Researcher: The target is a bacterial ThiS family protein, and the binder is a nanobody, numbered sequentially along its chain.

Target sequence: MPTVHFTSHLQAFVECPSVEVGPGALGAVLDEALSDNERLRTYIFDEQRRLRRHVMLFVDGHVVTDRVGLTDEVAAGSEVHVMQALSGG

Starting nanobody: DVQLVESGGGLVQPGGSLRLSCAASGDISSVEAYGWYRQAPGKQRELVATITSSGNTYYADSVKGRFTISRDNAKNTVYLQMNSLRPEDTAVYYCNAASLRDDGYLEEYWGQGTLVTVSS

Predicted complex (target, then binder):
């Protein structure tokens, strides 16, 4: 099963444990990973369900460029990293 | 547009060290992440390390503990410190920048590459 990881910088604001979820399109993978953590969801997505500007996504270490459609395929065994891009600035 | 120029490659013995530099210029205010990739002859390009604008880092398992990505914002330069080099680290190393576009997509820019040879 793929694992979704959240960086330690996010942990300063909200509890964000790593989550094992089903494979599929990245958008669905993230929806499942955040299904029981609405506080974390609000740090990652805005009210229009768009990825917040300061959030970066990586699938197996490669940066996700389709931040709008979130169509990247996440396979069984993949690692998804959710990282904060902005540092105080 | 973003321009990336790598330097610092060369020939080094196994166990040695090199520091790669990537000077970034142009429209760099929208760059959200820099990365180092490498491509050995006959292989696909693979990610080595990534650093975000907030300083978050990721490393491929094959380089964890040996390589360190960092950046100097004053110089707009990204570094890859490579220690304990092995022959399998031999590759052309490419700098990458991911820039946030107005439509919300990221656009990637690539440098020309710098060759690292670890001679056994």
């Amino acid at each position: 099963m793929p694992t979704v990881h959240f960086t330690s910088h996010l942990q300063a604001f909200v509890e964000c444990p790593s989550v094992e979820v089903g494979p599929g399109a990245l958008g669905a993978v993230l929806d499942e990973a955040l299904s029981d953590n609405e506080r974390l969801r609000t740090y990652i997505f805005d009210e229009q369900r768009r990825l917040r500007r300061h959030v970066m996504l990586f699938v197996d270490g490669h940066v996700v460029t389709d931040r709008v459609g979130l169509t990247d395929e996440v396979a069984a065994g993949s690692e998804v990293h959710v990282m904060q891009a902005l540092s105080g600035g | 547009d973003v321009q990336l120029v790598e330097s610092g490659g060369g020939l080094v013995q196994p166990g040695g060290s090199l520091r790669l530099s990537c000077a970034a210029s142009g429209d760099i205010s929208s760059v959200e992440a820099y990365g180092w990739y490498r491509q050995a002859p006959g292989k696909q390009r693979e990610l080595v390390a990534t650093i975000t604008s907030s300083g978050n880092t990721y490393y491929a398992d094959s380089v964890k503990g040996r390589f360190t990505i960092s950046r100097d914002n004053a110089k707009n330069t990204v570094y890859l410190q490579m220690n304990s080099l092995r022959p399998e680290d031999t590759a052309v190393y490419y700098c990458n920048a991911a820039s946030l576009r107005d439509d919300g997509y990221l656009e990637e820019y690539w440098g020309q590459g710098t060759l690292v040879t670890v001679s056994s």

Where does the nanobody sit?

Modeller: It covers a patch of strands that includes target Met56, Phe58, His81 and Met83. CDR2 extends toward the target's tail around Ala85, while CDR3 lies along the loop from Val63 to Val68. All the structures and changes in binding here are computed predictions, with no laboratory measurement behind them. Each trial is compared with the parent, the best design up to that point.

Researcher: In CDR3, Gly104 hydrogen-bonds through its backbone to target Arg67. If the parent acquires G104Q, which way would binding move?

Modeller: Probably nowhere; the prediction stays flat. Gln104 keeps a backbone bond to Arg67 and touches target Val68, and binder Asp103 gains a salt bridge to target Arg53. Binder Tyr105, however, loses its hydrogen bond to target Asp66 and its Val68 contact, so gains and losses may cancel.

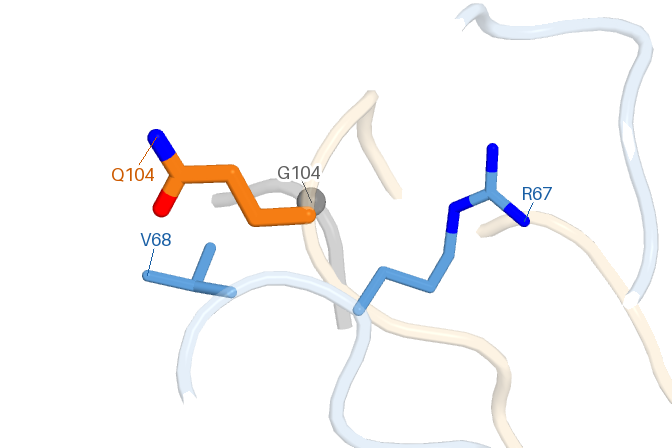
Close-up of G104Q by target Arg67 and Val68, with the old side chain gray, the new one orange and target residues blue. These views use one predicted model apiece and draw its polar contacts as dashes; the discussion ignores those that don't recur across predictions.

Researcher: Asn56 in CDR2 touches target Thr7, His9 and Met83, and hydrogen-bonds to His9 and the Gln84 backbone. Is the N56Y variant a stronger binder than the parent?

Modeller: No, it is predicted to be equivalent. Tyr56 keeps only the Met83 contact. Either the ring compensates for the lost hydrogen bonds or they contribute little.

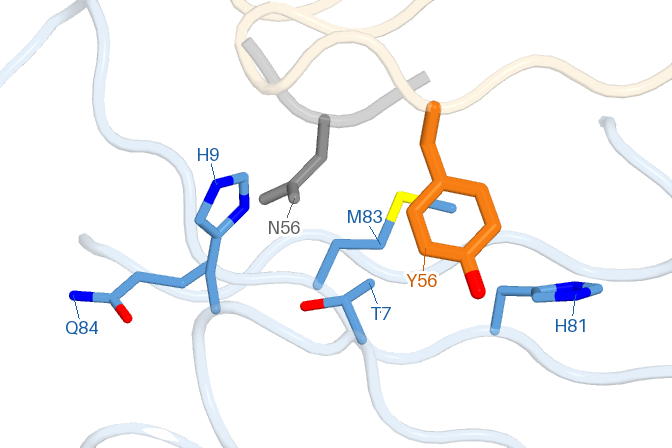
Close-up of N56Y with target Thr7, His9, His81, Met83 and Gln84.

Researcher: Tyr105 in CDR3 hydrogen-bonds to target Asp66 and rests against Asp66 and Val68. Does Y105N strengthen binding?

Modeller: Yes, in the prediction it does, and this becomes the parent. Asn105 gives up Asp66, stays against Val68, and hydrogen-bonds to the backbone of target Arg67 and Val68. A short amide is well suited to exposed main chain and may fit this loop more closely than the ring.

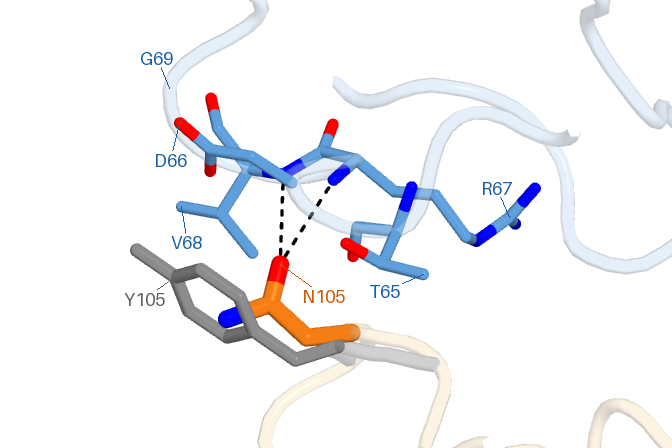
Close-up of Y105N with the target loop from Thr65 to Gly69.

Researcher: Binder Asn56 has the same partners in this parent: target Thr7, His9, Met83 and Gln84. On this background, is the N56Y variant a weaker or stronger partner?

Modeller: Apparently neither, as modelled. Tyr56 lies against Thr7 and Met83, again without hydrogen bonds. The agreement across both backgrounds suggests that the asparagine's polar contacts are replaceable.

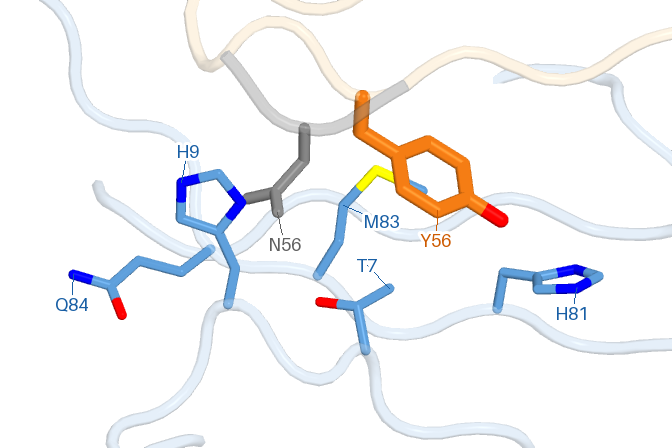
Close-up of N56Y on the Asn105 background, with target Thr7, His9, His81, Met83 and Gln84.

Researcher: Asp103 in CDR3 only grazes target Val68. How should D103M be ranked against the parent?

Modeller: Below it in predicted binding. Met103 is just as marginal a contact, and binder Ser54 loses touch with target Ala85. The contacts do not really explain the drop. Aspartate may help shape the loop, or its charge may suit the nearby target arginines.

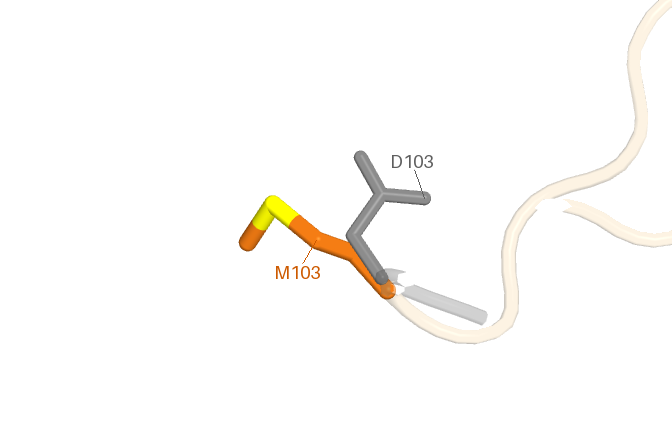
Close-up of D103M, with no target residue near enough to be drawn.

Researcher: Tyr58 in CDR2 sits against target Gly61, His81 and Met83. Suppose the parent acquires Y58L: where would binding go?

Modeller: Upward, according to the prediction, so the mutation is kept. Leu58 retains His81 and Met83 and exchanges Gly61 for target Phe58. Leucine probably nestles into this largely hydrophobic strand surface better than a long, flat tyrosine.

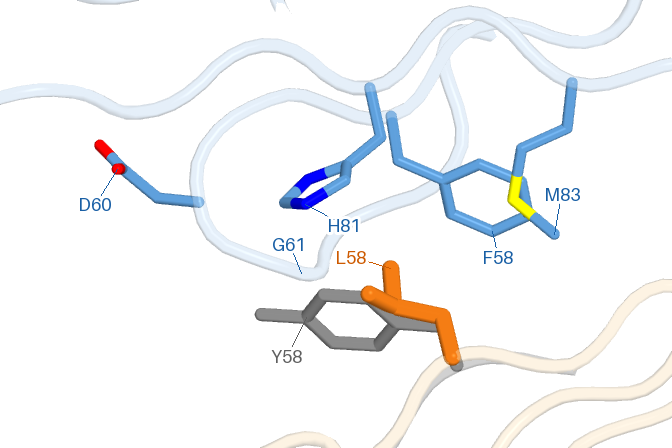
Close-up of Y58L with target Phe58, Asp60, Gly61, His81 and Met83.

Researcher: Ser53 in CDR2 hydrogen-bonds to the backbone of target Ala85. Does S53G make a stronger binder than the parent?

Modeller: No, the two are expected to be equivalent. Gly53 bonds to Ala85 backbone to backbone, which needs no side chain, so the serine hydroxyl seems dispensable.

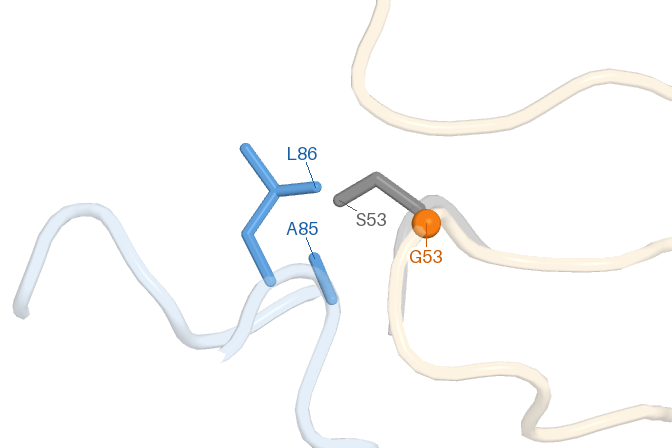
Close-up of S53G with target Ala85 and Leu86.

Researcher: Glu32 in CDR1 leans on target Met56. Does E32H strengthen binding?

Modeller: Yes, predicted binding improves, and His32 is carried forward. It keeps Met56, reaches target Ala85 and Leu86, and hydrogen-bonds to the backbone of target Arg53. A ring that can both pack and hydrogen-bond plausibly suits these nonpolar neighbours better than a charged carboxylate.

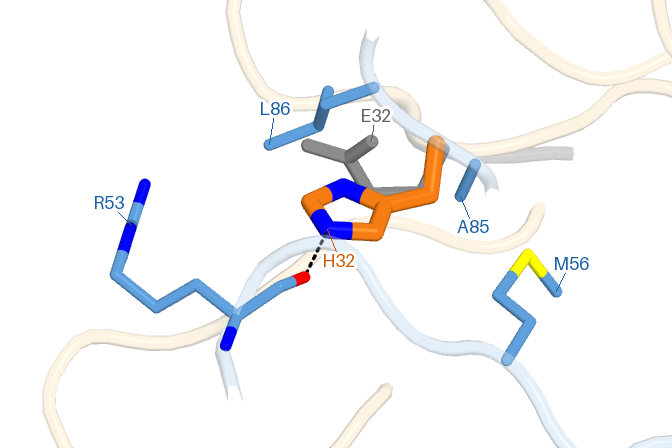
Close-up of E32H with target Arg53, Met56, Ala85 and Leu86.

Researcher: Leu100 in CDR3 packs against target Arg53 and Arg67. Is the L100V variant a weaker or stronger partner?

Modeller: Weaker, it appears from the prediction. Val100 still touches both arginines and even adds a backbone hydrogen bond to Arg53, while binder Asn56 loses its bond to target His9. The contacts give no clear cause, but the shorter valine may cover the nonpolar stems of the arginines less well.

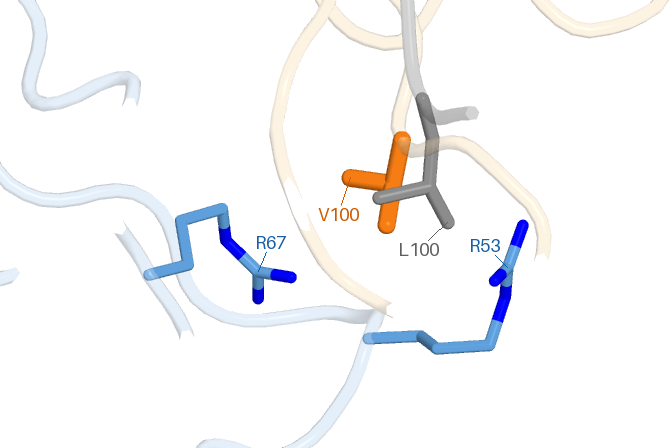
Close-up of L100V with target Arg53 and Arg67.

Researcher: Leu106 in CDR3 touches target Met56, Thr65 and Arg67, and pairs its backbone with that of Thr65. Where does L106V rank?

Modeller: Level with the parent in computed binding. Val106 loses Met56 but preserves the rest, and binder Thr52 gains contact with target Met83. Leucine's reach to Met56 seems unnecessary.

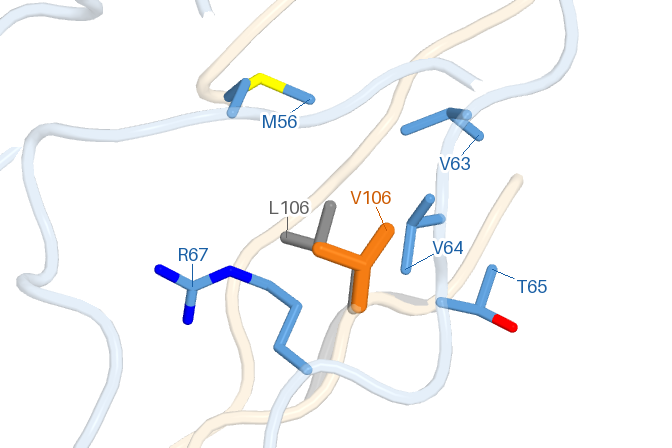
Close-up of L106V with target Met56, Val63, Val64, Thr65 and Arg67.

Researcher: Take binder Leu100 again, against target Arg53 and Arg67. If the parent acquires L100K, which way would binding move?

Modeller: Sharply downward, the prediction says. Lys100 finds no stable contact, the nanobody shifts on the target, and binder His32 loses its hold on target Arg53 and Ala85. A positive charge beside these arginines is probably repelled. Together with the valine result, this suggests the spot wants an uncharged side chain with leucine's reach.

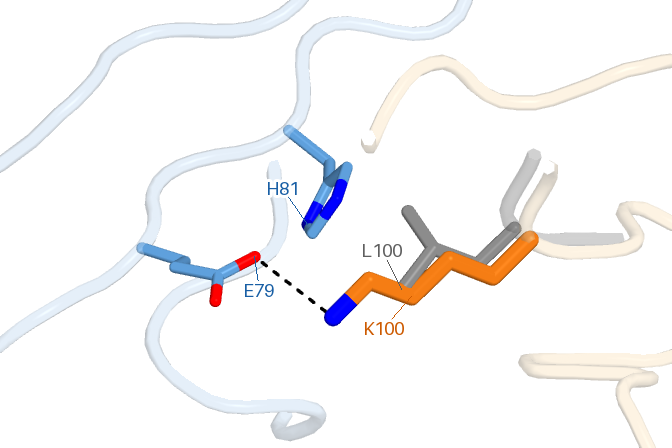
Close-up of L100K with target Glu79 and His81, the parent superimposed on the variant.

Researcher: Glu108 in CDR3 lies against target Val63 and Thr65. Is the E108I variant a stronger binder than the parent?

Modeller: No, it is modelled as equivalent. Ile108 touches the same residues, so the negative charge does not appear essential here.

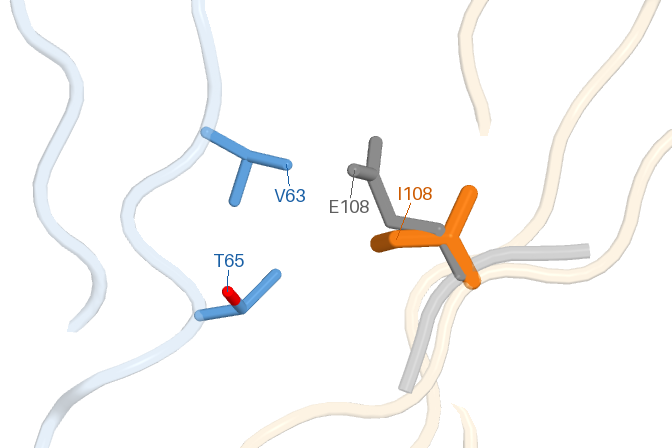
Close-up of E108I with target Val63 and Thr65.

Researcher: In the current parent, binder Ser53 bonds backbone to backbone with target Ala85. Does S53H strengthen binding?

Modeller: No, predicted binding stays about the same. His53 keeps that bond and adds contact with target Leu86. There seems to be room for a ring, but little reward for it.

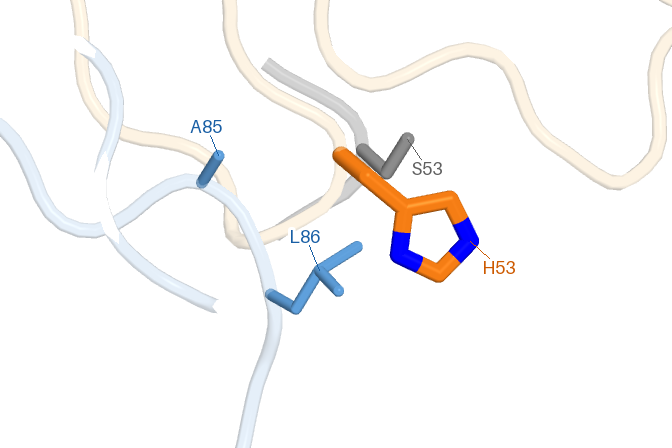
Close-up of S53H with target Ala85 and Leu86.

Researcher: Back to binder Glu108, beside target Val63 and Thr65. Does E108Y give a weaker or stronger partner?

Modeller: A much weaker one, by the prediction. Tyr108 keeps both contacts and adds a hydrogen bond to the Val63 backbone, but binder Asn105 stops packing against target Val68. Since isoleucine is tolerated, losing the charge is an unlikely cause. The bulky ring may disturb how CDR3 lies, though the contacts hardly account for so large a fall.

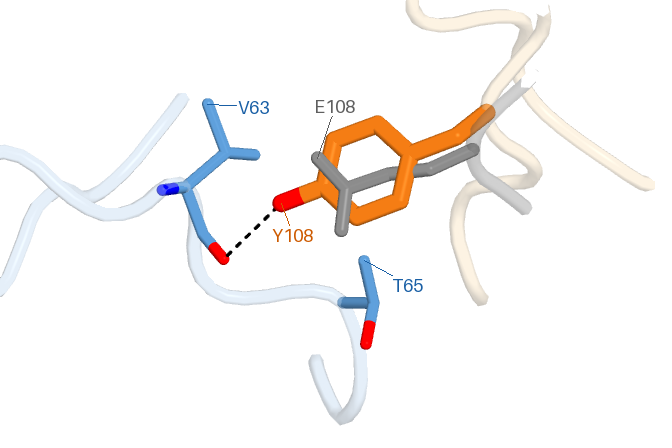
Close-up of E108Y with target Val63 and Thr65.

Researcher: Binder Asn105 bonds to the backbone of target Arg67 and Val68 and packs against Val68. How should N105R be ranked?

Modeller: Level with the parent, as predicted. Arg105 trades those contacts for a salt bridge to target Asp66, and binder Glu108 loses contact with target Thr65. The loop apparently offers alternative polar anchors, its backbone or its aspartate, of similar worth.

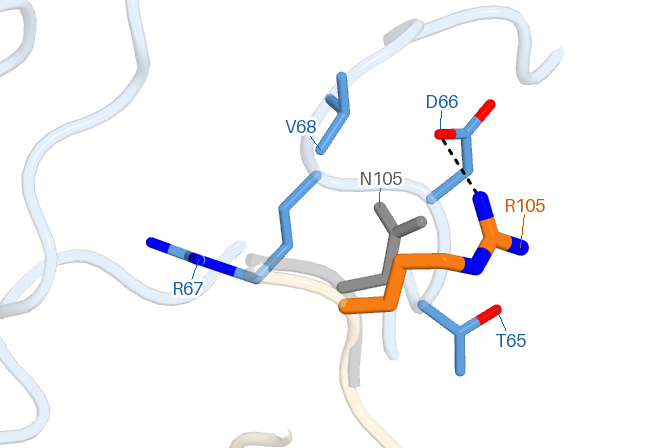
Close-up of N105R with target Thr65, Asp66, Arg67 and Val68.

Researcher: Binder Ser53 still has its backbone bond to target Ala85. With S53N, which way would binding go?

Modeller: Most likely nowhere; the computed result is flat. Asn53 loses the bond and merely brushes target Leu86. With glycine and histidine also neutral, this position seems to contribute little.

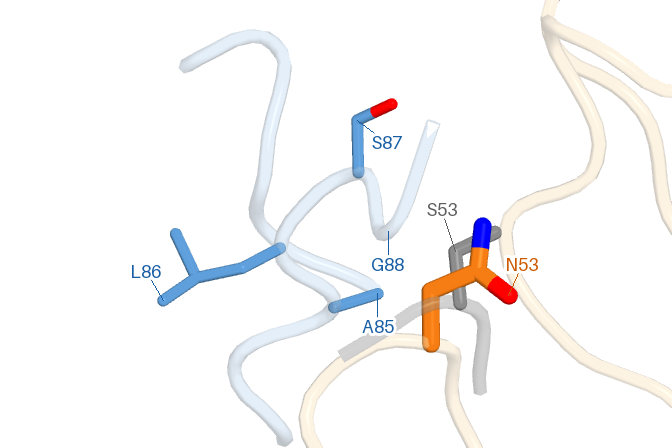
Close-up of S53N with target Ala85, Leu86, Ser87 and Gly88.

Researcher: Binder Leu106 contacts target Met56, Thr65 and Arg67, with a backbone bond to Thr65. Is the L106N variant a stronger binder than the parent?

Modeller: Yes, it is predicted to be stronger and becomes the parent. Asn106 keeps Thr65, Arg67 and the backbone bond, and swaps Met56 for target Val63. Binder Ala98 also gains contact with Val63, and binder Thr52 with target Met83. Valine likewise gives up Met56 and brings Thr52 onto Met83, without benefit, so the gain may come from closer seating on Val63 and a polar side chain beside a partly polar loop.

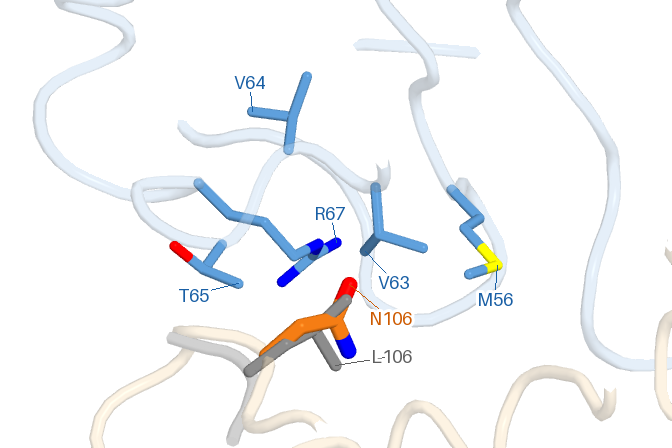
Close-up of L106N with target Met56, Val63, Val64, Thr65 and Arg67.

Researcher: Binder Leu58 rests on target Phe58, His81 and Met83. Does L58I strengthen binding?

Modeller: No, predicted binding gets far weaker. Ile58 touches the same residues, and although new contacts appear elsewhere, binder His32 loses its bond to the backbone of target Arg53. The contacts leave the size of the drop unexplained. Isoleucine branches nearer the backbone, which may spoil the fit and nudge the rest of the interface.

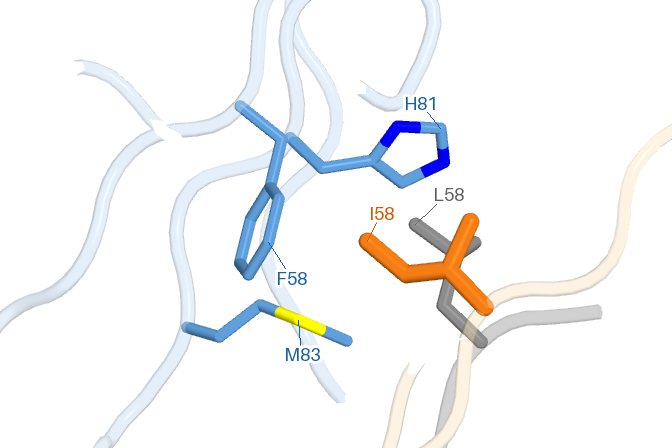
Close-up of L58I with target Phe58, His81 and Met83.

Researcher: Which design is best overall?

Modeller: The one carrying E32H/Y58L/Y105N/L106N. Its predicted binding is far better than that of the starting nanobody, and its interface is modelled with confidence.

Final sequence: DVQLVESGGGLVQPGGSLRLSCAASGDISSVHAYGWYRQAPGKQRELVATITSSGNTLYADSVKGRFTISRDNAKNTVYLQMNSLRPEDTAVYYCNAASLRDDGNNEEYWGQGTLVTVSS

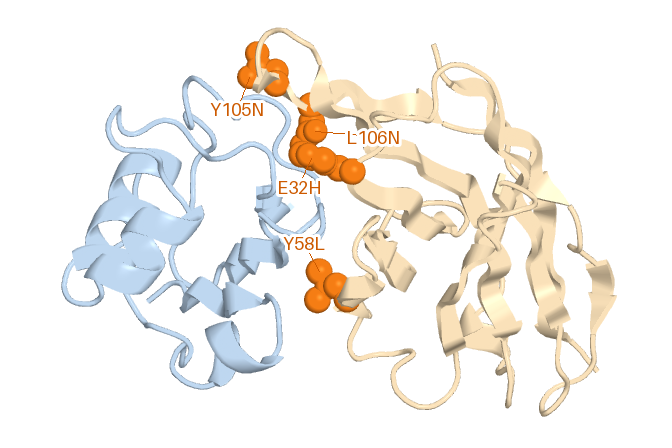
The whole final complex, with the target pale blue, the binder pale orange and the side chains that differ from the start as orange spheres.

Researcher: What does this target want from a binder?

Modeller: On the strand surface, the predictions favor leucine at binder position 58, against target Phe58, His81 and Met83, over either tyrosine or isoleucine. At binder position 32 they favor histidine, which links target Met56, Ala85 and Leu86 to the Arg53 backbone.

In CDR3 they favor leucine at 100, against target Arg53 and Arg67, and polar side chains along the target loop: asparagine or arginine at 105, and asparagine at 106 with its backbone paired to target Thr65. Binder positions 53, 56 and 104 tolerate the changes tried, and 108 accepts glutamate or isoleucine.

The predictions argue most strongly against lysine at binder position 100, tyrosine at 108 and isoleucine at 58, and also against valine at 100 and methionine in place of Asp103. Extra contacts alone are a poor guide here, and the predictions favor side chains whose shape and charge suit their own patch of the target.